The target is ribosomal RNA small subunit methyltransferase A from unclassified Candidatus Peregrinibacteria.

Target sequence: MELTNLNIIKSLLNKFGLYAKKSFGQNFLLNGQILTIMTDIAEISKDDHVIEIGPGLGTLTQELAKKAGKVTSIELDRNLIPILKETLKDFSNVEIINSDALLFEPSENTYKVVANIPYNITSHLISHFLQNKNPPESLTLLIQYEVAKKLCTLNPDMSVLSLGTALFGKAKFIKKVKKGSFFPVPKVDSAIIHISLYEPSEKEFIGRENAIKILNLAKKAFSQKRKKIKNPLPELKEKLTALNLAEKRPQELSIDDWENLMIPELLKIVAMQGDKPFTT

Starting minibinder sequence: MDEITNELIISRDADGATNYDLRRTVRRPDGSVVRYQMLVRDPMGPPTPSRIEALEQLFEAAIRRAQ

All structures and binding effects described here come from computational prediction, not from laboratory measurement.

Do D to W at position 21, V to T at position 34 and A to V at position 61 make this binder stickier to the target?

Prediction: No, far less sticky. Beforehand, binder D21 only grazes target T279, binder V34 grazes target M272 and Q273, and binder A61 rests against target A242. The candidate has no reliable bound structure, and these modest contacts do not explain why. The starting design remains the template for further substitutions.

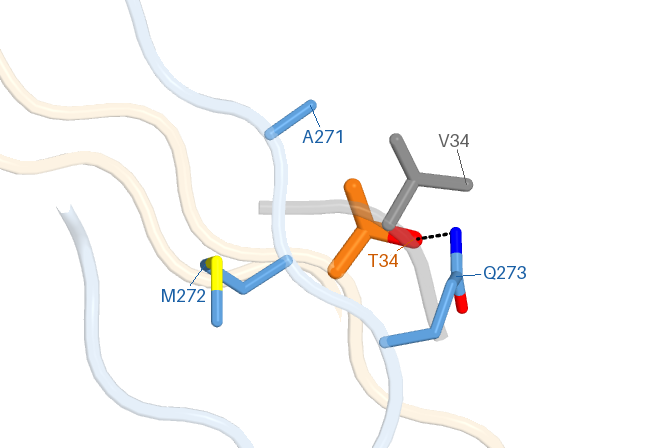
V to T at binder position 34 beside target A271, M272 and Q273, with the old side chain gray, the new one orange and target residues blue. The close-ups each come from a single predicted structure, whose polar contacts are dashed; some don't hold up in repeat predictions, and the text doesn't count them.

Does a candidate with R to Y at position 35, G to R at position 45 and P to S at position 46 bind less or more avidly than the template?

Prediction: More avidly. On the binder's third strand, Y35 gives up arginine's salt bridge to target D275 and lies against target M272, K276, P277 and F278. Its backbone pairing moves from target M272 to V270, suggesting that the strand slides along its partner. In the binder's loop, two previously unengaged positions reach the target: R45 forms salt bridges with the acidic D256 and E259, and S46 brushes K203. Charge pairing may help, though no substitution is tested alone. This candidate becomes the template.

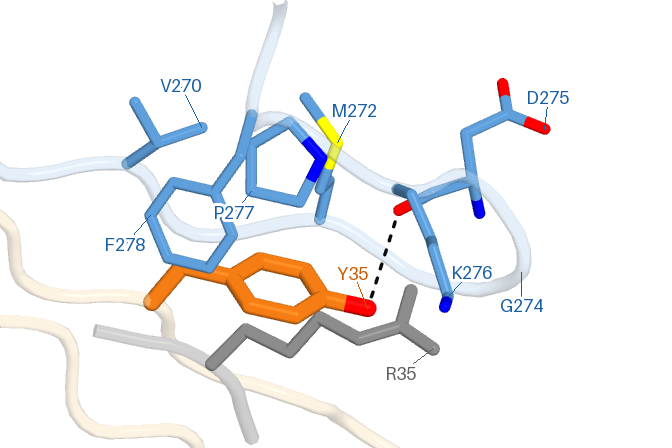
R to Y at binder position 35, with target V270, M272 and G274 through F278.

Do M to F at position 38, Q to R at position 57 and A to L at position 66 leave the binder's affinity intact?

Prediction: Yes, affinity is essentially intact. Binder F38 settles against target L266, which methionine hardly reached. On the binder's helix, R57 leans on target L243 as glutamine did, while L66 loses alanine's contact with target I269. Gains and losses may cancel, and the template is unchanged.

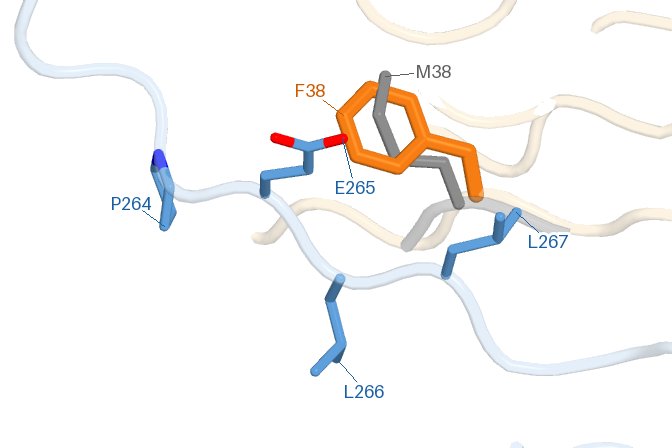
M to F at binder position 38, with target P264 through L267.

Suppose someone swaps in V to T at position 33 and M to F at position 38. Is that an upgrade for binding?

Prediction: No, more of a wash. Binder T33 keeps valine's backbone hydrogen bond to target M272, an interaction that needs no particular side chain. Binder F38 covers target P264, E265 and L266, more than methionine does, but binder A66 leaves target I269. Neither substitution is kept.

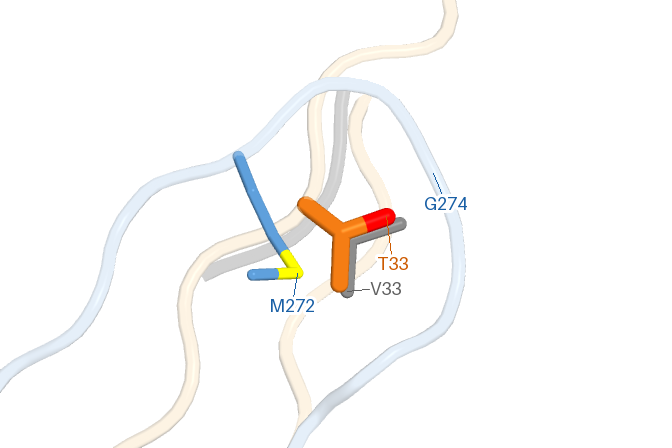
V to T at binder position 33, with target M272 and G274.

Is the binder stickier with M to R at position 44 and A to L at position 61?

Prediction: No, about equally sticky. In the binder's loop, R44 retains methionine's contact with target I206 and adds hydrogen bonds to the backbone of target P200 and F205. The larger binder L61 extends beyond target A242 to E238 and K239. However, binder S50 loses its hold on target D256 and N260, perhaps offsetting these additions. The template stays.

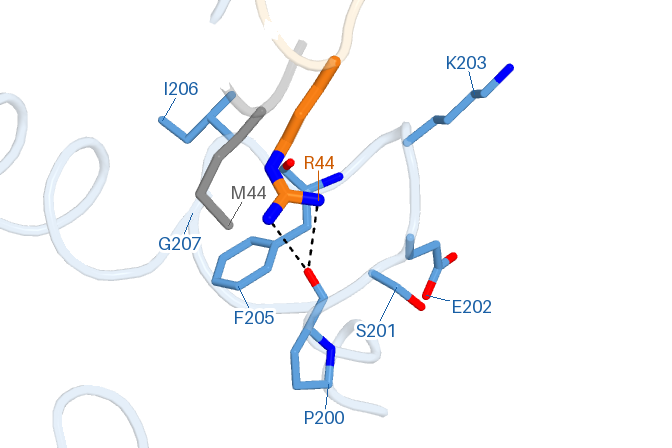
M to R at binder position 44, with target P200 through K203 and F205 through G207.

With Y to D at position 35 and M to I at position 44, is the target bound less or more avidly than by the template?

Prediction: About equally avidly. Binder D35 merely skims target V270, A271 and M272, losing tyrosine's hydrogen bonds and broad packing. Binder I44 keeps methionine's contact with target I206 and adds N210. Either the tyrosine's contacts matter less than their extent suggests or isoleucine compensates. The pair is not adopted.

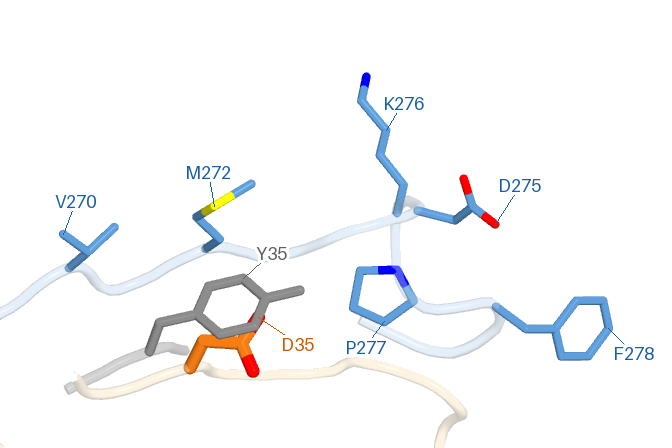
Y to D at binder position 35, with target V270, M272 and D275 through F278.

Does affinity survive V to I at position 33, Y to W at position 35 and L to V at position 58?

Prediction: Yes, it is about the same. Binder I33 and W35 preserve the backbone bonds to target M272 and V270, although tryptophan lies against target K268 and V270 instead of tyrosine's partners. On the binder's helix, V58 meets target L243, I263 and E265 just as leucine does, so a smaller hydrophobic side chain seems adequate here. The template is retained.

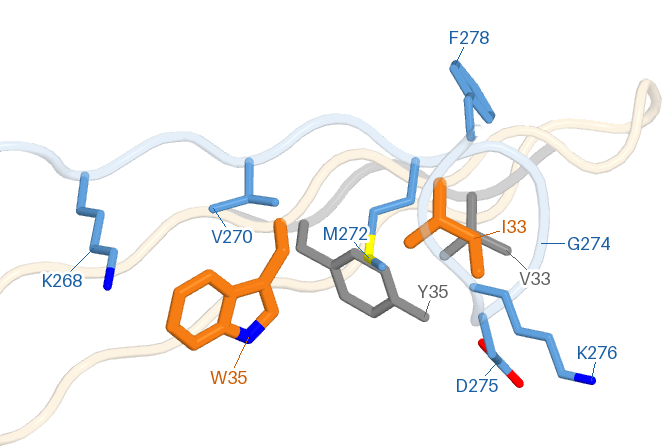
Y to W at binder position 35 and V to I at position 33, with target K268, V270, M272 and F278 among the residues drawn.

Would M to F at position 38 together with A to E at position 62 be an upgrade for binding?

Prediction: Yes, an upgrade. Where methionine made only glancing contact, binder F38 lies across target L266, L267 and K268. Binder position 62 moves from target L267 to L266, with glutamate making a packing contact and no salt bridge. Binder V33 and Y35 recover the starting design's backbone pairings with target G274 and M272, while binder R45 loses its bridge to target D256. Since F38 has appeared in two neutral candidates, the gain may depend on E62 or on the combination. Both substitutions enter the template.

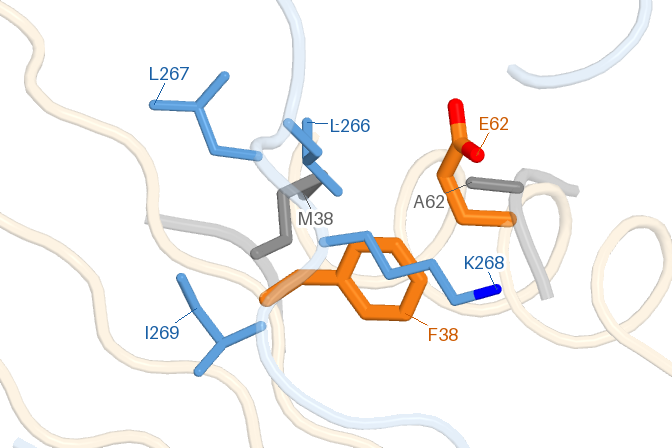
M to F at binder position 38 and A to E at position 62, with target L266 through I269.

Do Y to V at position 36, S to P at position 46 and A to I at position 66 give a stickier binder?

Prediction: No, a less sticky one. Binder V36 still touches target A271, as tyrosine does. Binder P46 loses serine's faint contact with target K203, and binder I66 loses alanine's with target K268 and A271. Elsewhere, binder Q37 stops packing against target V270, and binder R23 and Y35 leave target F278. The cost may be spread over several small losses. The template stands.

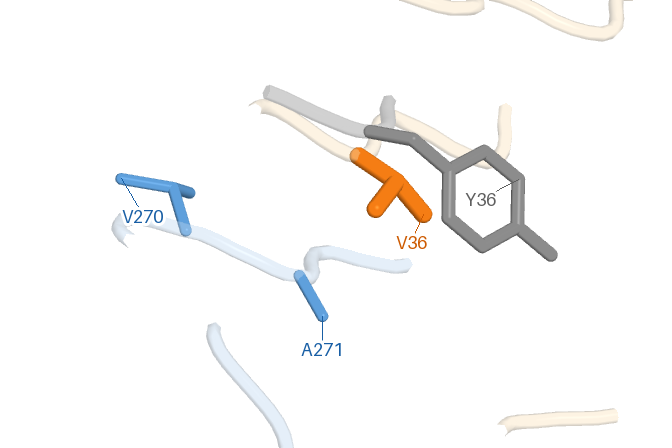
Y to V at binder position 36, with target V270 and A271.

Does the candidate with Q to R at both position 37 and position 57 bind less or more avidly than the template?

Prediction: Far less avidly. Binder Q37 sits mid-strand, packing against target I269 and V270 and forming backbone bonds with both. Arginine keeps the bond to I269 but loses the other bond and the packing against both. Binder R57 preserves the contact with target L243 and was tolerated in an earlier candidate. Suspicion therefore falls on R37, whose long, charged side chain may suit this hydrophobic stretch poorly. Both substitutions are discarded.

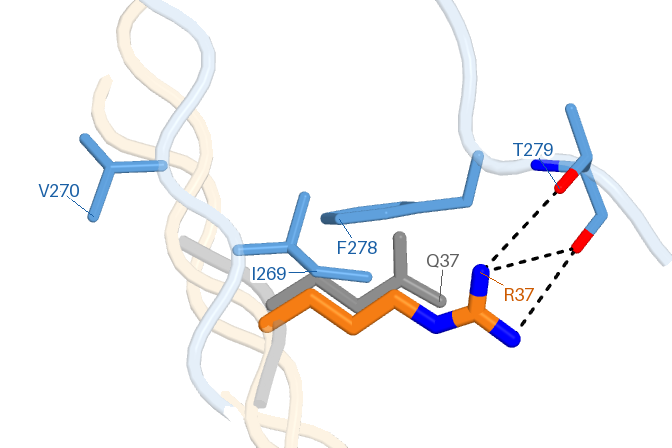
Q to R at binder position 37, with target I269, V270, F278 and T279.

Do P to V at position 47, R to K at position 65 and A to L at position 66 leave affinity intact?

Prediction: No, affinity actually increases. Binder position 47 has no stable target contact before or after, and binder K65 maintains arginine's salt bridge with target E238. Binder L66 now rests on target K268, which alanine only brushed, and binder P43 gains target P264. Added packing or a changed loop shape could contribute, though L66 found no partner on an earlier template. The gain comes despite several binder residues leaving target F278, suggesting that this contact is dispensable. All three substitutions join the template.

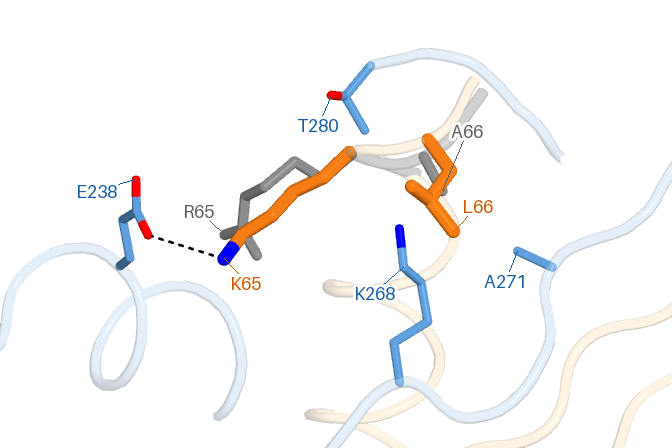
A to L at binder position 66 and R to K at position 65, with target E238, K268, A271 and T280.

Suppose the substitutions are Y to H at position 36, S to A at position 46 and F to L at position 59. Is binding upgraded?

Prediction: No, downgraded. Binder A46 keeps the packing and backbone bond that serine now has with target K203. Binder positions 36 and 59 stay at the fringe, near target V270 and L266 respectively. The contacts do not explain the decline, although the two aromatic residues replaced might support the binder's own fold. The template is unchanged.

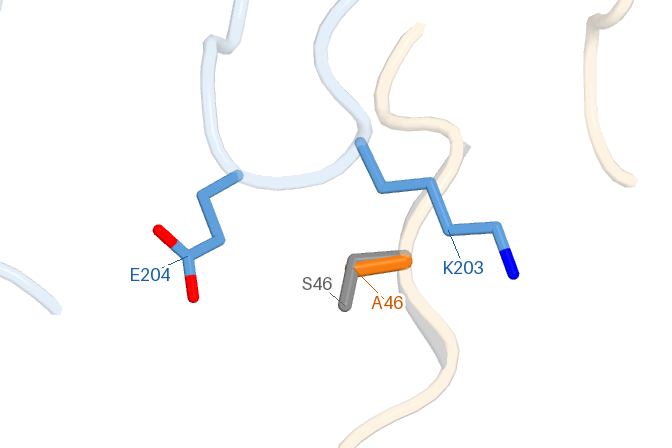
S to A at binder position 46, with target K203 and E204.

Do L to I at position 39 and K to N at position 65 make the binder stickier?

Prediction: No, less sticky. Binder I39 holds the backbone bond to target L267 but loses leucine's packing against target I269, perhaps because it branches closer to the backbone. Binder N65, shorter than lysine and uncharged, loses the salt bridge to target E238. Either loss could matter, and renewed contacts with target F278 do not make up the difference. The pair is dropped.

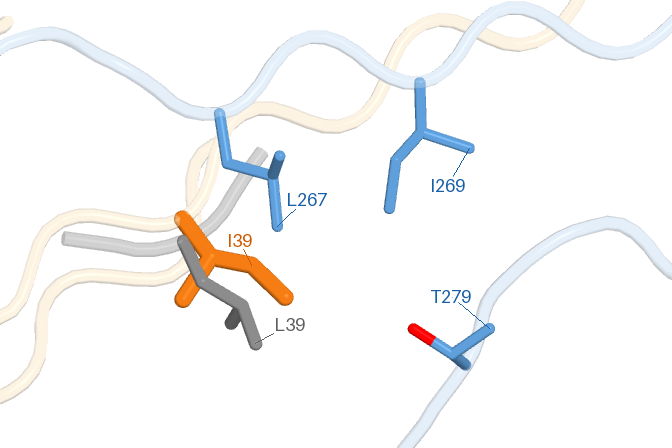
L to I at binder position 39, with target L267, I269 and T279.

Is binding less or more avid with Q to Y at position 37, R to Q at position 51 and E to L at position 62?

Prediction: Far less avid. In the template, binder Q37 pairs with target I269 and V270, and binder E62 rests on target L266. Binder R51 hydrogen-bonds to target N260 and the backbone of E259 while lying against I263. The candidate yields no dependable complex, so any of these may be the critical site, though this is another large drop involving position 37. The template stays.

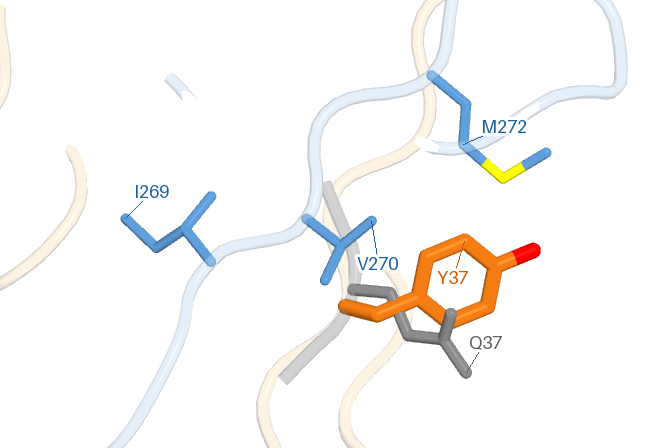
Q to Y at binder position 37, with target I269, V270 and M272.

Do V to L at position 34 and L to P at position 58 preserve affinity?

Prediction: No, affinity drops steeply. Binder V34 only skirts target M272 and Q273, whereas binder L58 nestles among target L243, I263 and L266. No trustworthy bound structure emerges. Proline lacks the backbone NH that a helix needs, making it a plausible cause, but the other candidate altered at position 34 also fared very poorly. Neither substitution is carried forward.

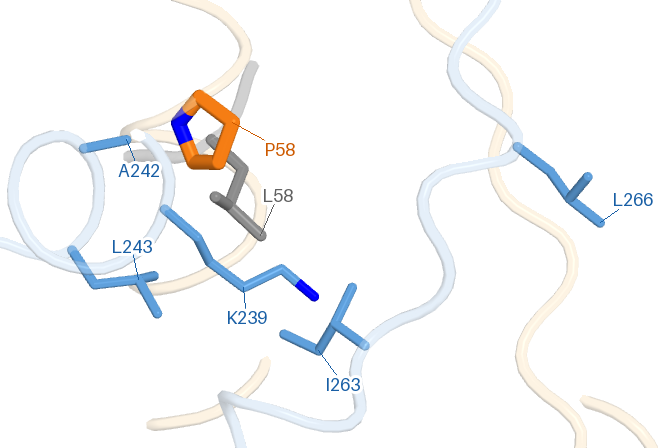
L to P at binder position 58, with target K239, A242, L243, I263 and L266.

Would swapping in L to M at position 39, S to E at position 50 and L to F at position 58 upgrade binding?

Prediction: No, it is a large downgrade. In the template, binder L39 contacts target L267 and I269, binder S50 sits against target D256 and hydrogen-bonds to N260, and binder L58 fills its hydrophobic patch. The candidate cannot be placed with confidence. Glutamate could be repelled by target D256, and phenylalanine could crowd a site that accepts leucine or valine, but the effects cannot be separated. The template is retained.

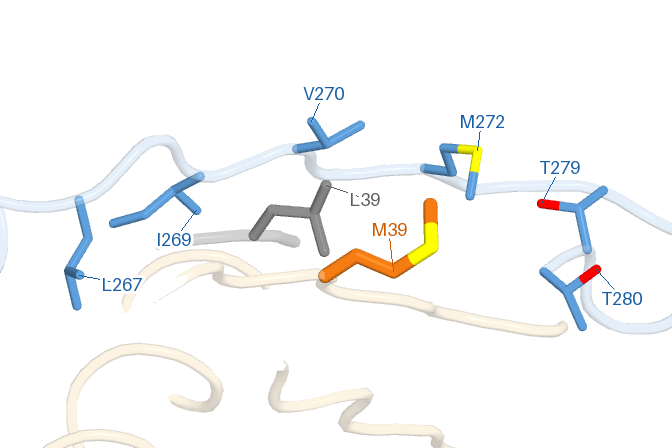
L to M at binder position 39, with target L267, I269, V270, M272, T279 and T280.

The best design overall is the template completed by the substitutions at positions 47, 65 and 66. It differs from the start at Y35, F38, R45, S46, V47, E62, K65 and L66, has a confidently modelled interface, and is predicted to bind far better.

Final sequence: MDEITNELIISRDADGATNYDLRRTVRRPDGSVVYYQFLVRDPMRSVTPSRIEALEQLFEAEIRKLQ

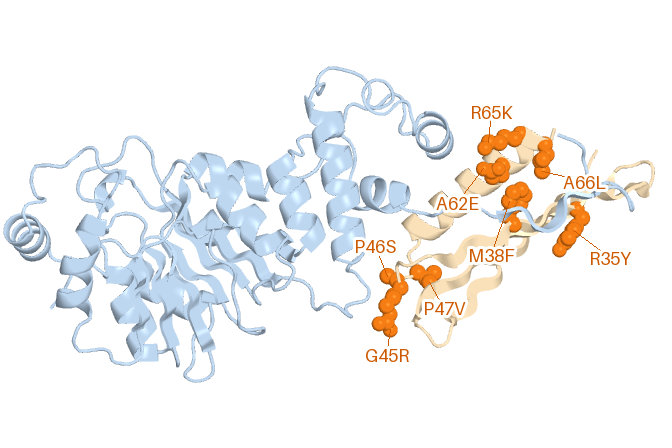
The whole final complex, with the target pale blue, the binder pale orange and side chains that differ from the start as orange spheres.

The predictions favor a binder strand that pairs with target L267 through G274, using the backbone at binder positions 33, 35, 37 and 39. Side chains at binder positions 33 and 35 appear adaptable. The middle of the strand looks more demanding, favoring glutamine at 37 and leucine at 39 against target I269, with phenylalanine at 38 across target L266 through K268.

On the binder's helix, the predictions favor aliphatic side chains at 55 and 58 against the hydrophobic patch of target L243, I263 and L266. Around these, the best design places a small polar S50 and a long, hydrogen-bonding R51 near target N260, E62 against target L266, a positive charge at 65 facing target E238, and L66 against target K268. Its loop residues R45 and S46 engage target S201 and K203.

Substitutions to avoid, bearing in mind that all were tested in combination, include arginine or tyrosine at binder position 37, proline or phenylalanine at 58, an acid at 50 and loss of the charge at 65. The predictions also favor leaving binder V34, Y36 and F59 alone, despite their slight contact with the target.